The surface this antibody Fv covers is a largely helical face of a tetratricopeptide repeat protein from Staphylococcus aureus, where nonpolar patches lie among charged side chains and short loops. All structures and binding effects described here are computed, not measured, and may be mistaken.

Target sequence: NIYNKLIRDDMTSGNYDNAQNIVKQTINKNYADDQTYYLSGMIMATINSKSEGMTEWERGLRMFPKSGLLNFELAIANRSLNDDEKALKYVRKALNTDPKNTDYINLEKELTKSNESKNK

Starting Fv: VH: EVQLQQSGAELARPGASVKLSCKASGYTSTNAQRQWVKQRPGQGLEWIGAISPANGDTRYIQNFKGKATLTADKSSSTAYMQLSSLASEDSAVYYCARWEFTPRSLTKDYWGQGTSVTVSS VL: DIVMTQSPASLSMAIGEKVTIRCITSTDEALYVNWYQQKPGEPPKLLISEHNKRQPGVPSRFSSSGYGTDFVFTIENMLSEDVADYYCLQNYKLLFTFGGGTKLEIK

Predicted complex (target, then binder):
């Protein structure tokens, strides 16, 4: 996706404002994929807030519900808010898409261990 | 592959200035930011700041404002850092670096070999 | 400015042991922490980016985790080739801060 390359080039250059403009253009033209929403959420979390980044990743997930990438980012973000239950839900959705991904496997294991400790 | 070639070692007196360079080559965007990092002998890494060659925008951590000045020459793919009012604590190795995203969320990093600056009386 | 507190400052481990290094940031707005390895005379090398994304060639015994302000780097089954200095790196609104570093040695 050429638009994703342009967004990444702007992020590499530090031109986050222009990267956001390209994200908006890409979405408005209906060329966005799950990578586009991942990048958009990363930009927002970097220069705005983590909460705005999470909202953008959730918006992307409504369009691409099987995205392992978006589900995994939301798992990490929800864990950072101490919501291990939501985090576990998201990482399990990521595992449904890519069950051999070691990052997803490891996060699920860590979250399962944490939940057991908190529940009893 | 991206390569970052830094200028050679500098020996300077207290109060002087030095200007270090970092030339990028290989598969590179001429607009990629250059990061600068300081490491004193036996000490940890300190991020100094970054420059965007596309528009010359700079960012500095507070401790290096007034000490370091970043510039870039887009036509030669070279970034520069000038260190002013040199003192013994400025004796260090200075690295330039370039950091990138990839489509699958992997971040690539490229580092120069470092430039040694020695400030002696 | 953001403070990144890394511990321990030094660590002696036997071959096969688990290495644990922690970084604590002064802000809860950090997206991720990157982990770097540096061997003597060399520039730093990125090992793990973002939320546990290993760089090509990095063995699976290296991993990271963490949330909020607490981030952990782990080496399972330490090998002699793992002797190095290790650093975390945080991005907060396009300003970067390294942890103080951890010197890892063979016991």
């Amino acid at each position: 996706n050429i638009y994703n390359k342009l967004i990444r080039d702007d992020m590499t250059s530090g031109n986050y404002d222009n990267a956001q403009n390209i994200v908006k253009q890409t979405i408005n033209k209906n060329y966005a994929d799950d990578q586009t929403y991942y990048l958009s959420g990363m930009i927002m979390a970097t220069i705005n807030s983590k909460s705005e980044g999470m909202t953008e990743w959730e918006r992307g997930l409504r369009m691409f519900p099987k995205s392992g990438l978006l589900n995994f980012e939301l798992a990490i973000a929800n864990r950072s808010l101490n919501d291990d239950e939501k985090a576990l839900k998201y990482v399990r959705k990521a595992l449904n898409t890519d069950p051999k991904n070691t990052d997803y496997i490891n996060l699920e294991k860590e979250l399962t261990k944490s939940n057991e400790s908190k529940n009893k | 592959e991206v390569q970052l070639q830094q200028s050679g070692a500098e020996l300077a007196r207290p109060g002087a200035s030095v200007k270090l360079s970092c030339k990028a080559s290989g598969y590179t965007s001429t607009n990629a930011q250059r990061q600068w990092v300081k490491q004193r002998p036996g000490q940890g890494l300190e991020w100094i700041g970054a420059i965007s060659p596309a528009n010359g925008d700079t960012r500095y951590i507070q401790n290096f404002k007034g000490k370091a000045t970043l510039t870039a020459d887009k036509s030669s793919s070279t970034a520069y850092m000038q260190l002013s009012s040199l003192a013994s604590e400025d004796s260090a190795v200075y690295y330039c670096a370039r950091w990138e995203f990839t489509p699958r969320s992997l971040t690539k990093d490229y580092w120069g070999q470092g430039t040694s600056v020695t400030v002696s009386s | 400015d953001i403070v990144m507190t890394q511990s321990p400052a030094s660590l002696s481990m036997a071959i096969g042991e688990k290495v644990t290094i922690r970084c604590i940031t002064s802000t809860d707005e950090a997206l991720y922490v990157n982990w770097y390895q540096q061997k003597p005379g060399e520039p730093p090398k990125l090992l793990i980016s973002e939320h546990n994304k290993r760089q090509p060639g990095v063995p699976s015994r290296f991993s990271s985790s963490g949330y909020g302000t607490d981030f952990v780097f782990t080496i399972e089954n330490m090998l002699s080739e793992d002797v190095a200095d290790y650093y975390c790196l945080q991005n907060y609104k396009l300003l970067f801060t390294f942890g103080g570093g951890t010197k890892l040695e063979i016991k």

Numbering runs sequentially along each chain, not by an antibody scheme. Initially, the heavy chain holds target T12 to G14, while the light chain spreads across target Y16, T46, I47, K50, I76, R79, S80 and D103. Each mutant is compared with the parent sequence, the best design up to that point.

## Mutant 1: two tyrosines

Heavy-chain N31Y with light-chain K93Y gives a predicted loss. In CDR-H1, the backbone hydrogen bond at position 31 moves from target S13 to N15. In CDR-L3, the new ring lies against target M42 and T46, where lysine made only glancing contact. The pose shifts, and although light-chain E29 gains a salt bridge to target K50, the backbone hydrogen bonds with K50 disappear. The added bulk may displace the Fv.

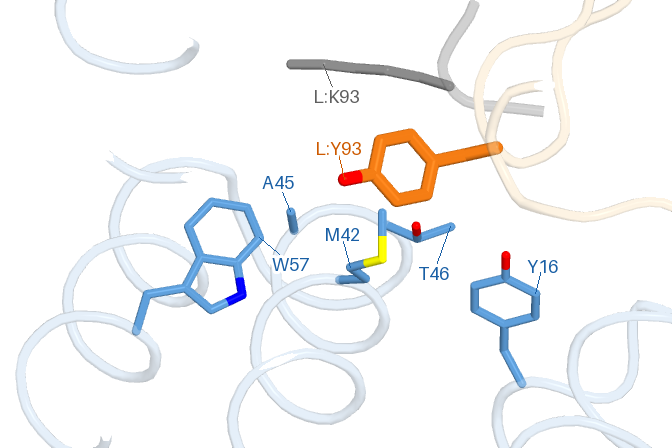
Light-chain K93Y near target M42 and T46, with the old binder laid onto the new pose, the old side chain gray, the new one orange and target residues blue. Throughout, dashed lines are the polar contacts of just the one model drawn; a bond that most other predictions lack is treated as absent in the text.

## Mutant 2: heavy-chain position 33

With heavy-chain Q33M, predicted affinity rises sharply. Both residues make a backbone-to-backbone hydrogen bond with target T12 and rest against S13 and G14, so the contacts hardly explain the gain. Methionine plausibly fills the same space without the cost of burying a polar amide. This mutant becomes the parent sequence.

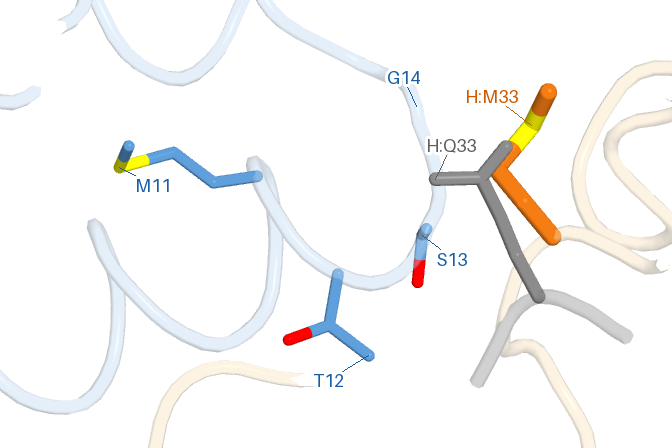
Heavy-chain Q33M beside target T12, S13 and G14.

## Mutant 3: an aromatic in CDR-L2

Light-chain N52F is predicted to be neutral. Asparagine only brushes target D103 and N106, whereas phenylalanine meets I76, and neighboring light-chain H51 gains contacts with target Y38 and E73. These additions bring no net benefit, and the edit is dropped.

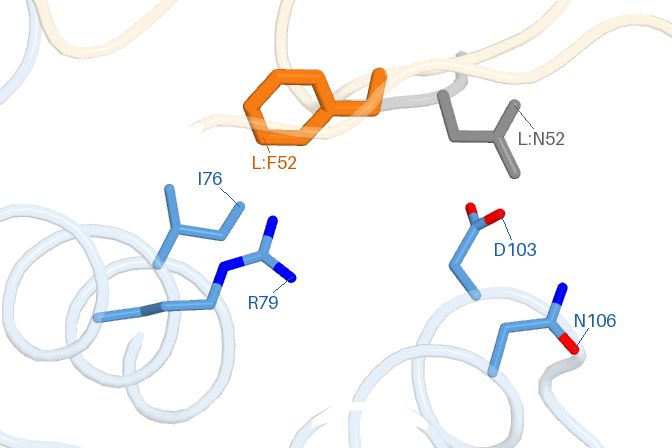
Light-chain N52F among target I76, R79, D103 and N106.

## Mutant 4: three polar replacements

The modelled interface deteriorates greatly with heavy-chain A32S and S52T plus light-chain Y92Q. Position 32 stays marginal, but the hydrogen bond from heavy-chain 52 moves from the backbone of target S13 to that of G14. In CDR-L3, glutamine loses tyrosine's packing against target T46 and its hydrogen bond to the N48 backbone. The pose shifts, and either disturbance could be responsible.

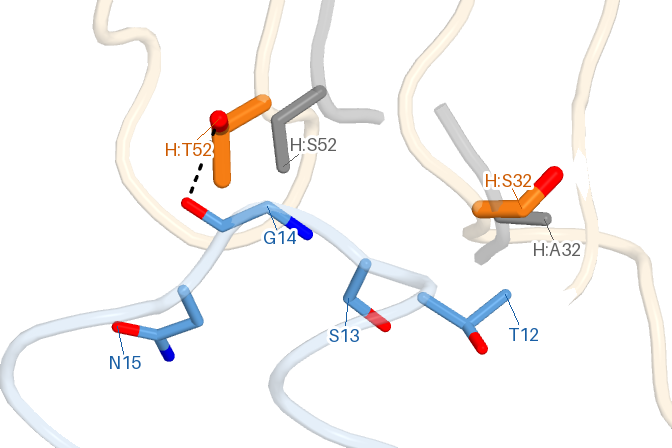
Heavy-chain S52T and A32S beside target T12 to N15.

## Mutant 5: heavy-chain aromatics

Heavy-chain M33Y and L106F together are computed to be strongly unfavorable. Position 106, in CDR-H3, has no lasting target contact with either residue. At 33, tyrosine bonds to the backbone of target S13 instead of T12, and heavy-chain N31 and S52 lose their hydrogen bonds to S13 as the pose moves. The ring may be too broad for this site, though an indirect effect of L106F remains possible.

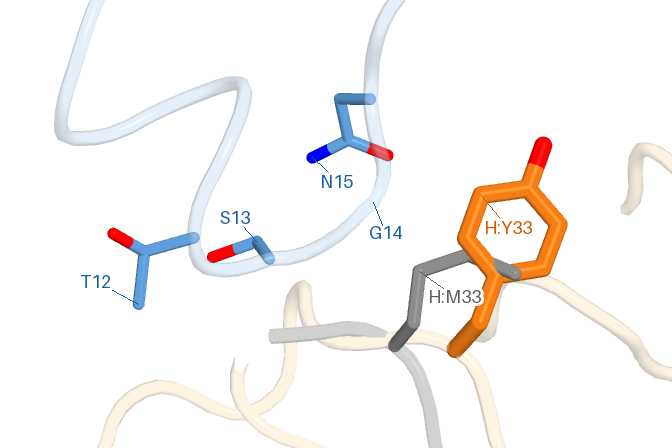
Heavy-chain M33Y beside target T12 to N15.

## Mutant 6: CDR-H3 and CDR-L1

Heavy-chain W99Y with light-chain A30S and V33I produces a predicted gain. Before and after, position 99 only grazes target T12, position 30 grazes K50, and 33 has no steady contact. Further along CDR-H3, however, heavy-chain P103 gains a backbone hydrogen bond to target Q35 and S105 settles against Y38. The effect may therefore work through loop shape. All three edits enter the parent sequence.

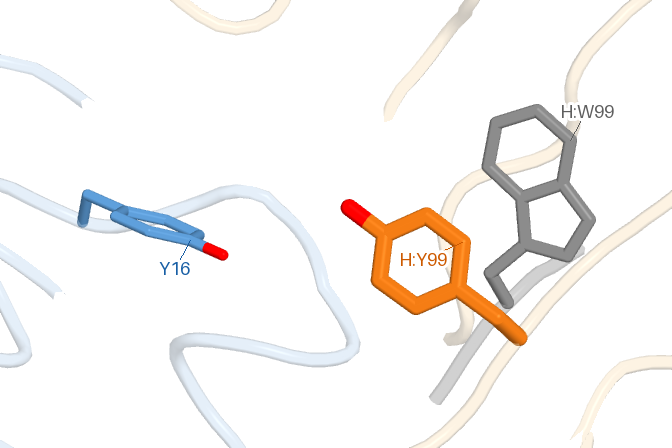
Heavy-chain W99Y near target Y16.

## Mutant 7: adjacent CDR-L2 positions

The modelled interface improves with light-chain H51T and N52V. Threonine gives up histidine's contact with target I76, while valine covers F72 and I76, a nonpolar patch that asparagine did not reach. Heavy-chain R59 and S105 gain hydrogen bonds with target G14 and Y38, respectively. Removing the histidine ring may let the Fv seat more closely. Both edits are carried forward.

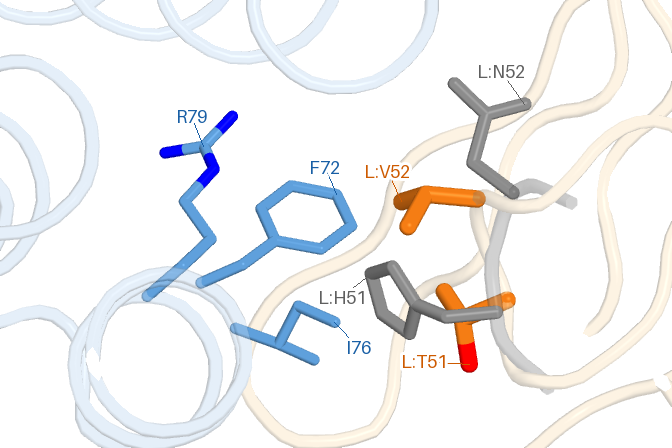
Light-chain N52V and H51T near target F72, I76 and R79.

## Mutant 8: the two CDR3 loops

Predicted affinity falls steeply for heavy-chain F101E and S105G with light-chain L94M. Heavy-chain F101 nestles among target R8, M11, T12 and M42, with backbone hydrogen bonds to R8 and T12; glutamate replaces all this with a hydrogen bond to Y38. Glycine loses serine's bond to target Q35 and its packing against Y38, methionine loses leucine's contact with I47, and the pose shifts. Exchanging a well-packed ring for a charge is the likeliest cause, but it is not tested alone.

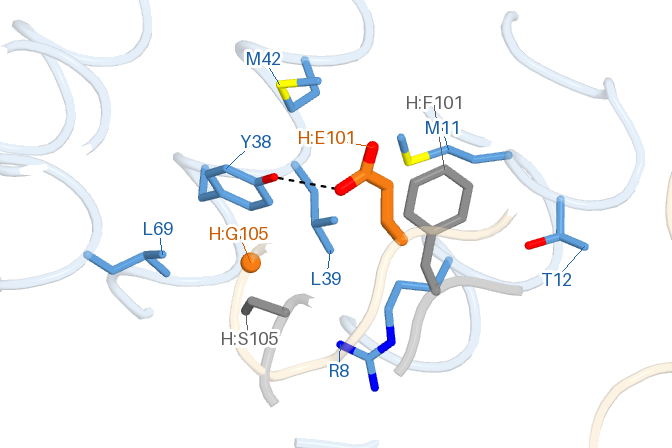
Heavy-chain F101E and S105G with target R8, M11, T12, Y38 and M42.

## Mutant 9: light-chain position 31

Light-chain L31W is predicted to be deleterious. Leucine in CDR-L1 fits among target K50, W57, I76 and A77. Tryptophan reaches A45 but leaves I76, and heavy-chain S105 loses its backbone hydrogen bond to target Y38. This largely nonpolar site seems better matched to leucine's size.

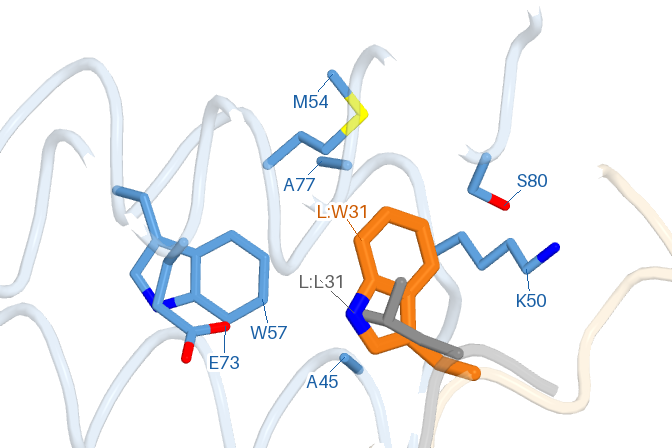
Light-chain L31W among target A45, K50, W57 and A77.

## Mutant 10: light-chain position 52

Reverting light-chain V52N leaves predicted affinity essentially unchanged. Asparagine now touches target F72 and I76 just as valine does. This suggests that H51T supplies most of the gain in mutant 7, and that position 52 is permissive. The parent sequence keeps valine.

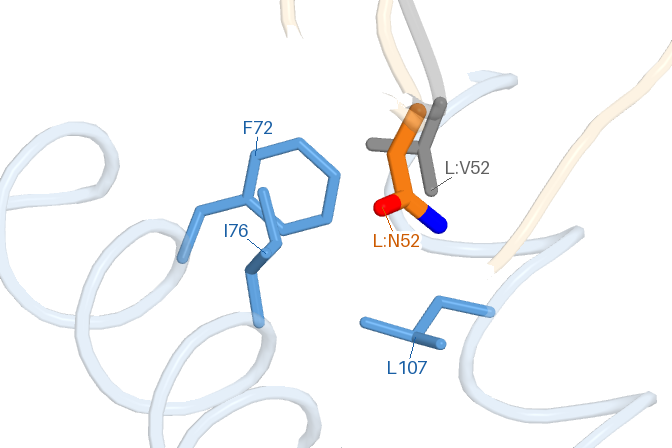
Light-chain V52N against target F72 and I76.

## Mutant 11: three reversions

A large predicted loss follows heavy-chain M33Q and Y99W with light-chain V52N. Glutamine still bonds to the target T12 backbone and tryptophan stays peripheral, but asparagine leaves F72 and I76. The pose shifts, drawing heavy-chain F101 away from target R8 and M11. Since V52N alone is neutral, the heavy-chain edits are the probable cause, in keeping with mutant 2.

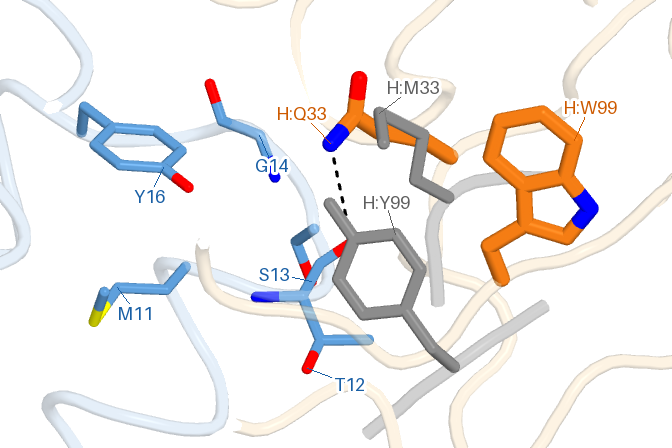
Heavy-chain M33Q and Y99W near target M11 to G14 and Y16.

## Mutant 12: charge reversals

The combination of light-chain S30A, E50R and R54E is computed to be unfavorable. Position 30 remains marginal. Arginine at 50 keeps the contact with target M42 and adds a salt bridge to E73 and a hydrogen bond to Y38. However, light-chain K53 and heavy-chain S105 lose their bonds to Y38, and glutamate at 54 forfeits a hydrogen bond to target T102 while lying near acidic D103. The new salt bridge apparently cannot offset these changes.

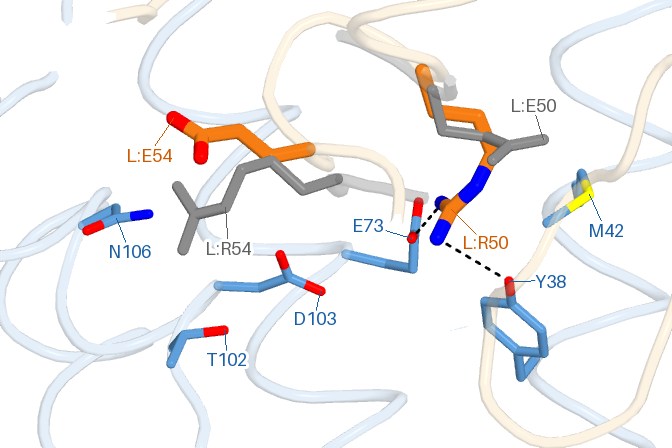
Light-chain E50R and R54E with target Y38, M42, E73, T102 and D103.

## Mutant 13: heavy-chain position 99

With heavy-chain Y99F, the modelled interface deteriorates. Tyrosine's faint contact with target T12 vanishes, heavy-chain S105 loses its packing and backbone bond with target Y38, and light-chain E50 sits near the like-charged target E73. Only a hydroxyl is removed, so that group may help position CDR-H3, although no direct contact shows how.

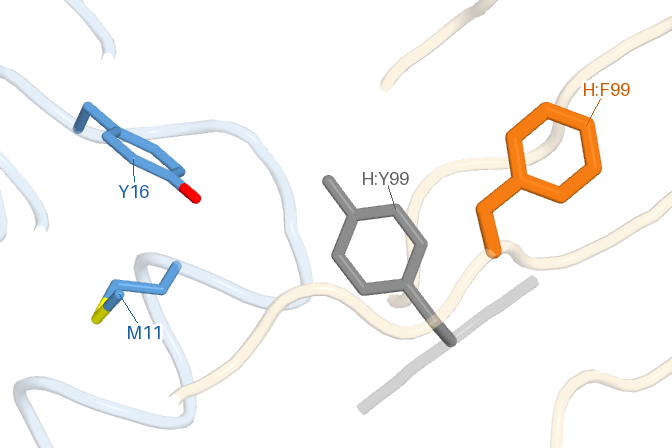
Heavy-chain Y99F near target M11 and Y16.

## Mutant 14: two serines and a valine

Heavy-chain S105A with light-chain S30E and V52N is predicted to be strongly deleterious. Alanine stays against target Y38 but cannot make serine's hydrogen bond to Q35. Glutamate leans on target K50, while light-chain D28 and L31 lose their hold on that lysine. Asparagine retains I76 but not F72. Given mutant 10, suspicion falls on one or both serine replacements.

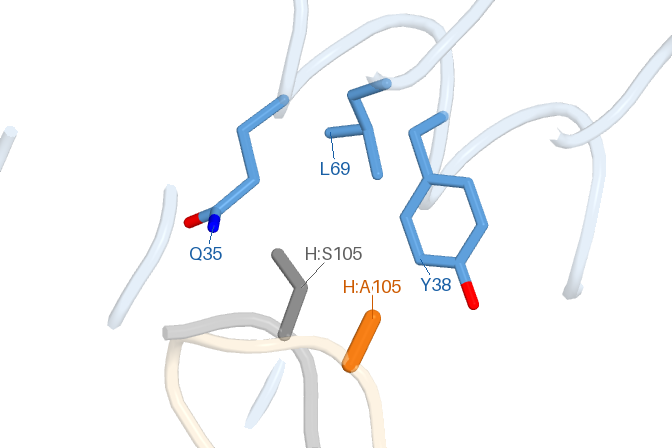
Heavy-chain S105A with target Q35, Y38 and L69.

## Mutant 15: light-chain charges

Light-chain E29V, S30E and L94K bring a severe predicted loss. The model cannot place this Fv reliably, so its new contacts are unknown. In the parent sequence, light-chain E29 touches target S49 and bonds to the K50 backbone, S30 skims K50, and L94 lies against Y16, T46 and I47. Lysine would probably suit that largely nonpolar patch poorly, but the three effects cannot be separated.

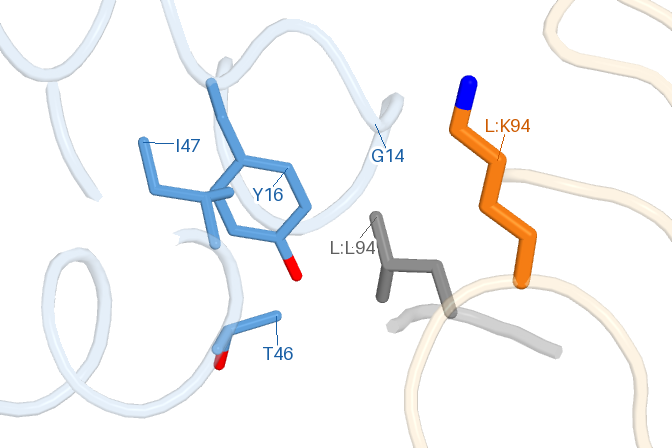
Light-chain L94K near target G14, Y16, T46 and I47.

## Mutant 16: light-chain position 28

Light-chain D28S is computed to make little difference. Both residues hydrogen-bond to target K50 through their backbone, which probably explains why the charge is dispensable. The edit is not adopted.

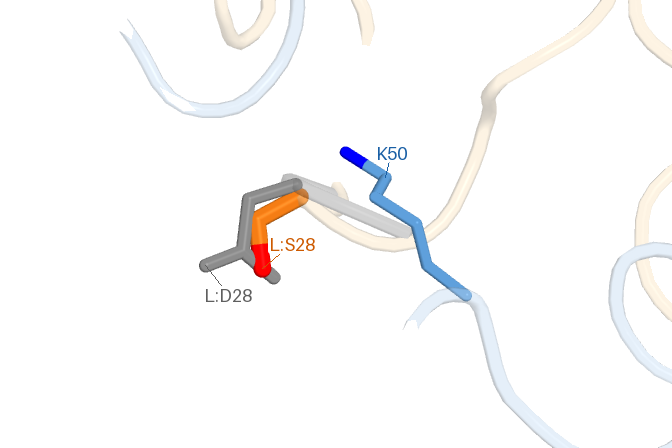
Light-chain D28S beside target K50.

## What the predictions favor

The best design is mutant 7, with a confidently modelled interface and a large predicted gain over the start. It carries heavy-chain Q33M and W99Y and light-chain A30S, V33I, H51T and N52V.

Final Fv: VH: EVQLQQSGAELARPGASVKLSCKASGYTSTNAMRQWVKQRPGQGLEWIGAISPANGDTRYIQNFKGKATLTADKSSSTAYMQLSSLASEDSAVYYCARYEFTPRSLTKDYWGQGTSVTVSS VL: DIVMTQSPASLSMAIGEKVTIRCITSTDESLYINWYQQKPGEPPKLLISETVKRQPGVPSRFSSSGYGTDFVFTIENMLSEDVADYYCLQNYKLLFTFGGGTKLEIK

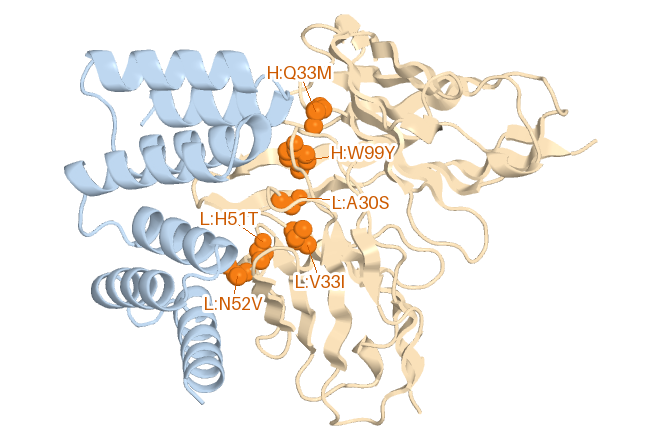
The final complex, with the target pale blue, the binder pale orange and side chains that differ from the start as orange spheres.

On the heavy chain, the predictions favor a flexible, nonpolar methionine at 33 against target T12 to G14, and tyrosine over phenylalanine at 99. On the light chain, they favor leucine over tryptophan at 31, beside target W57 and I76, and a small threonine at 51. Light-chain 28 and 52 tolerate the substitutions tried.

Evidence from combined edits is less certain, but supports keeping aromatic heavy-chain F101 against target M11 and M42, the small hydroxyl side chains of heavy-chain S52 and S105 at target S13 and Q35, and light-chain Y92 and L94 around target T46. The models disfavor extra bulk in CDR-H1, charges on nonpolar patches, and changes that disturb the hydrogen bonds to target S13, Y38 and K50, even when new contacts appear elsewhere.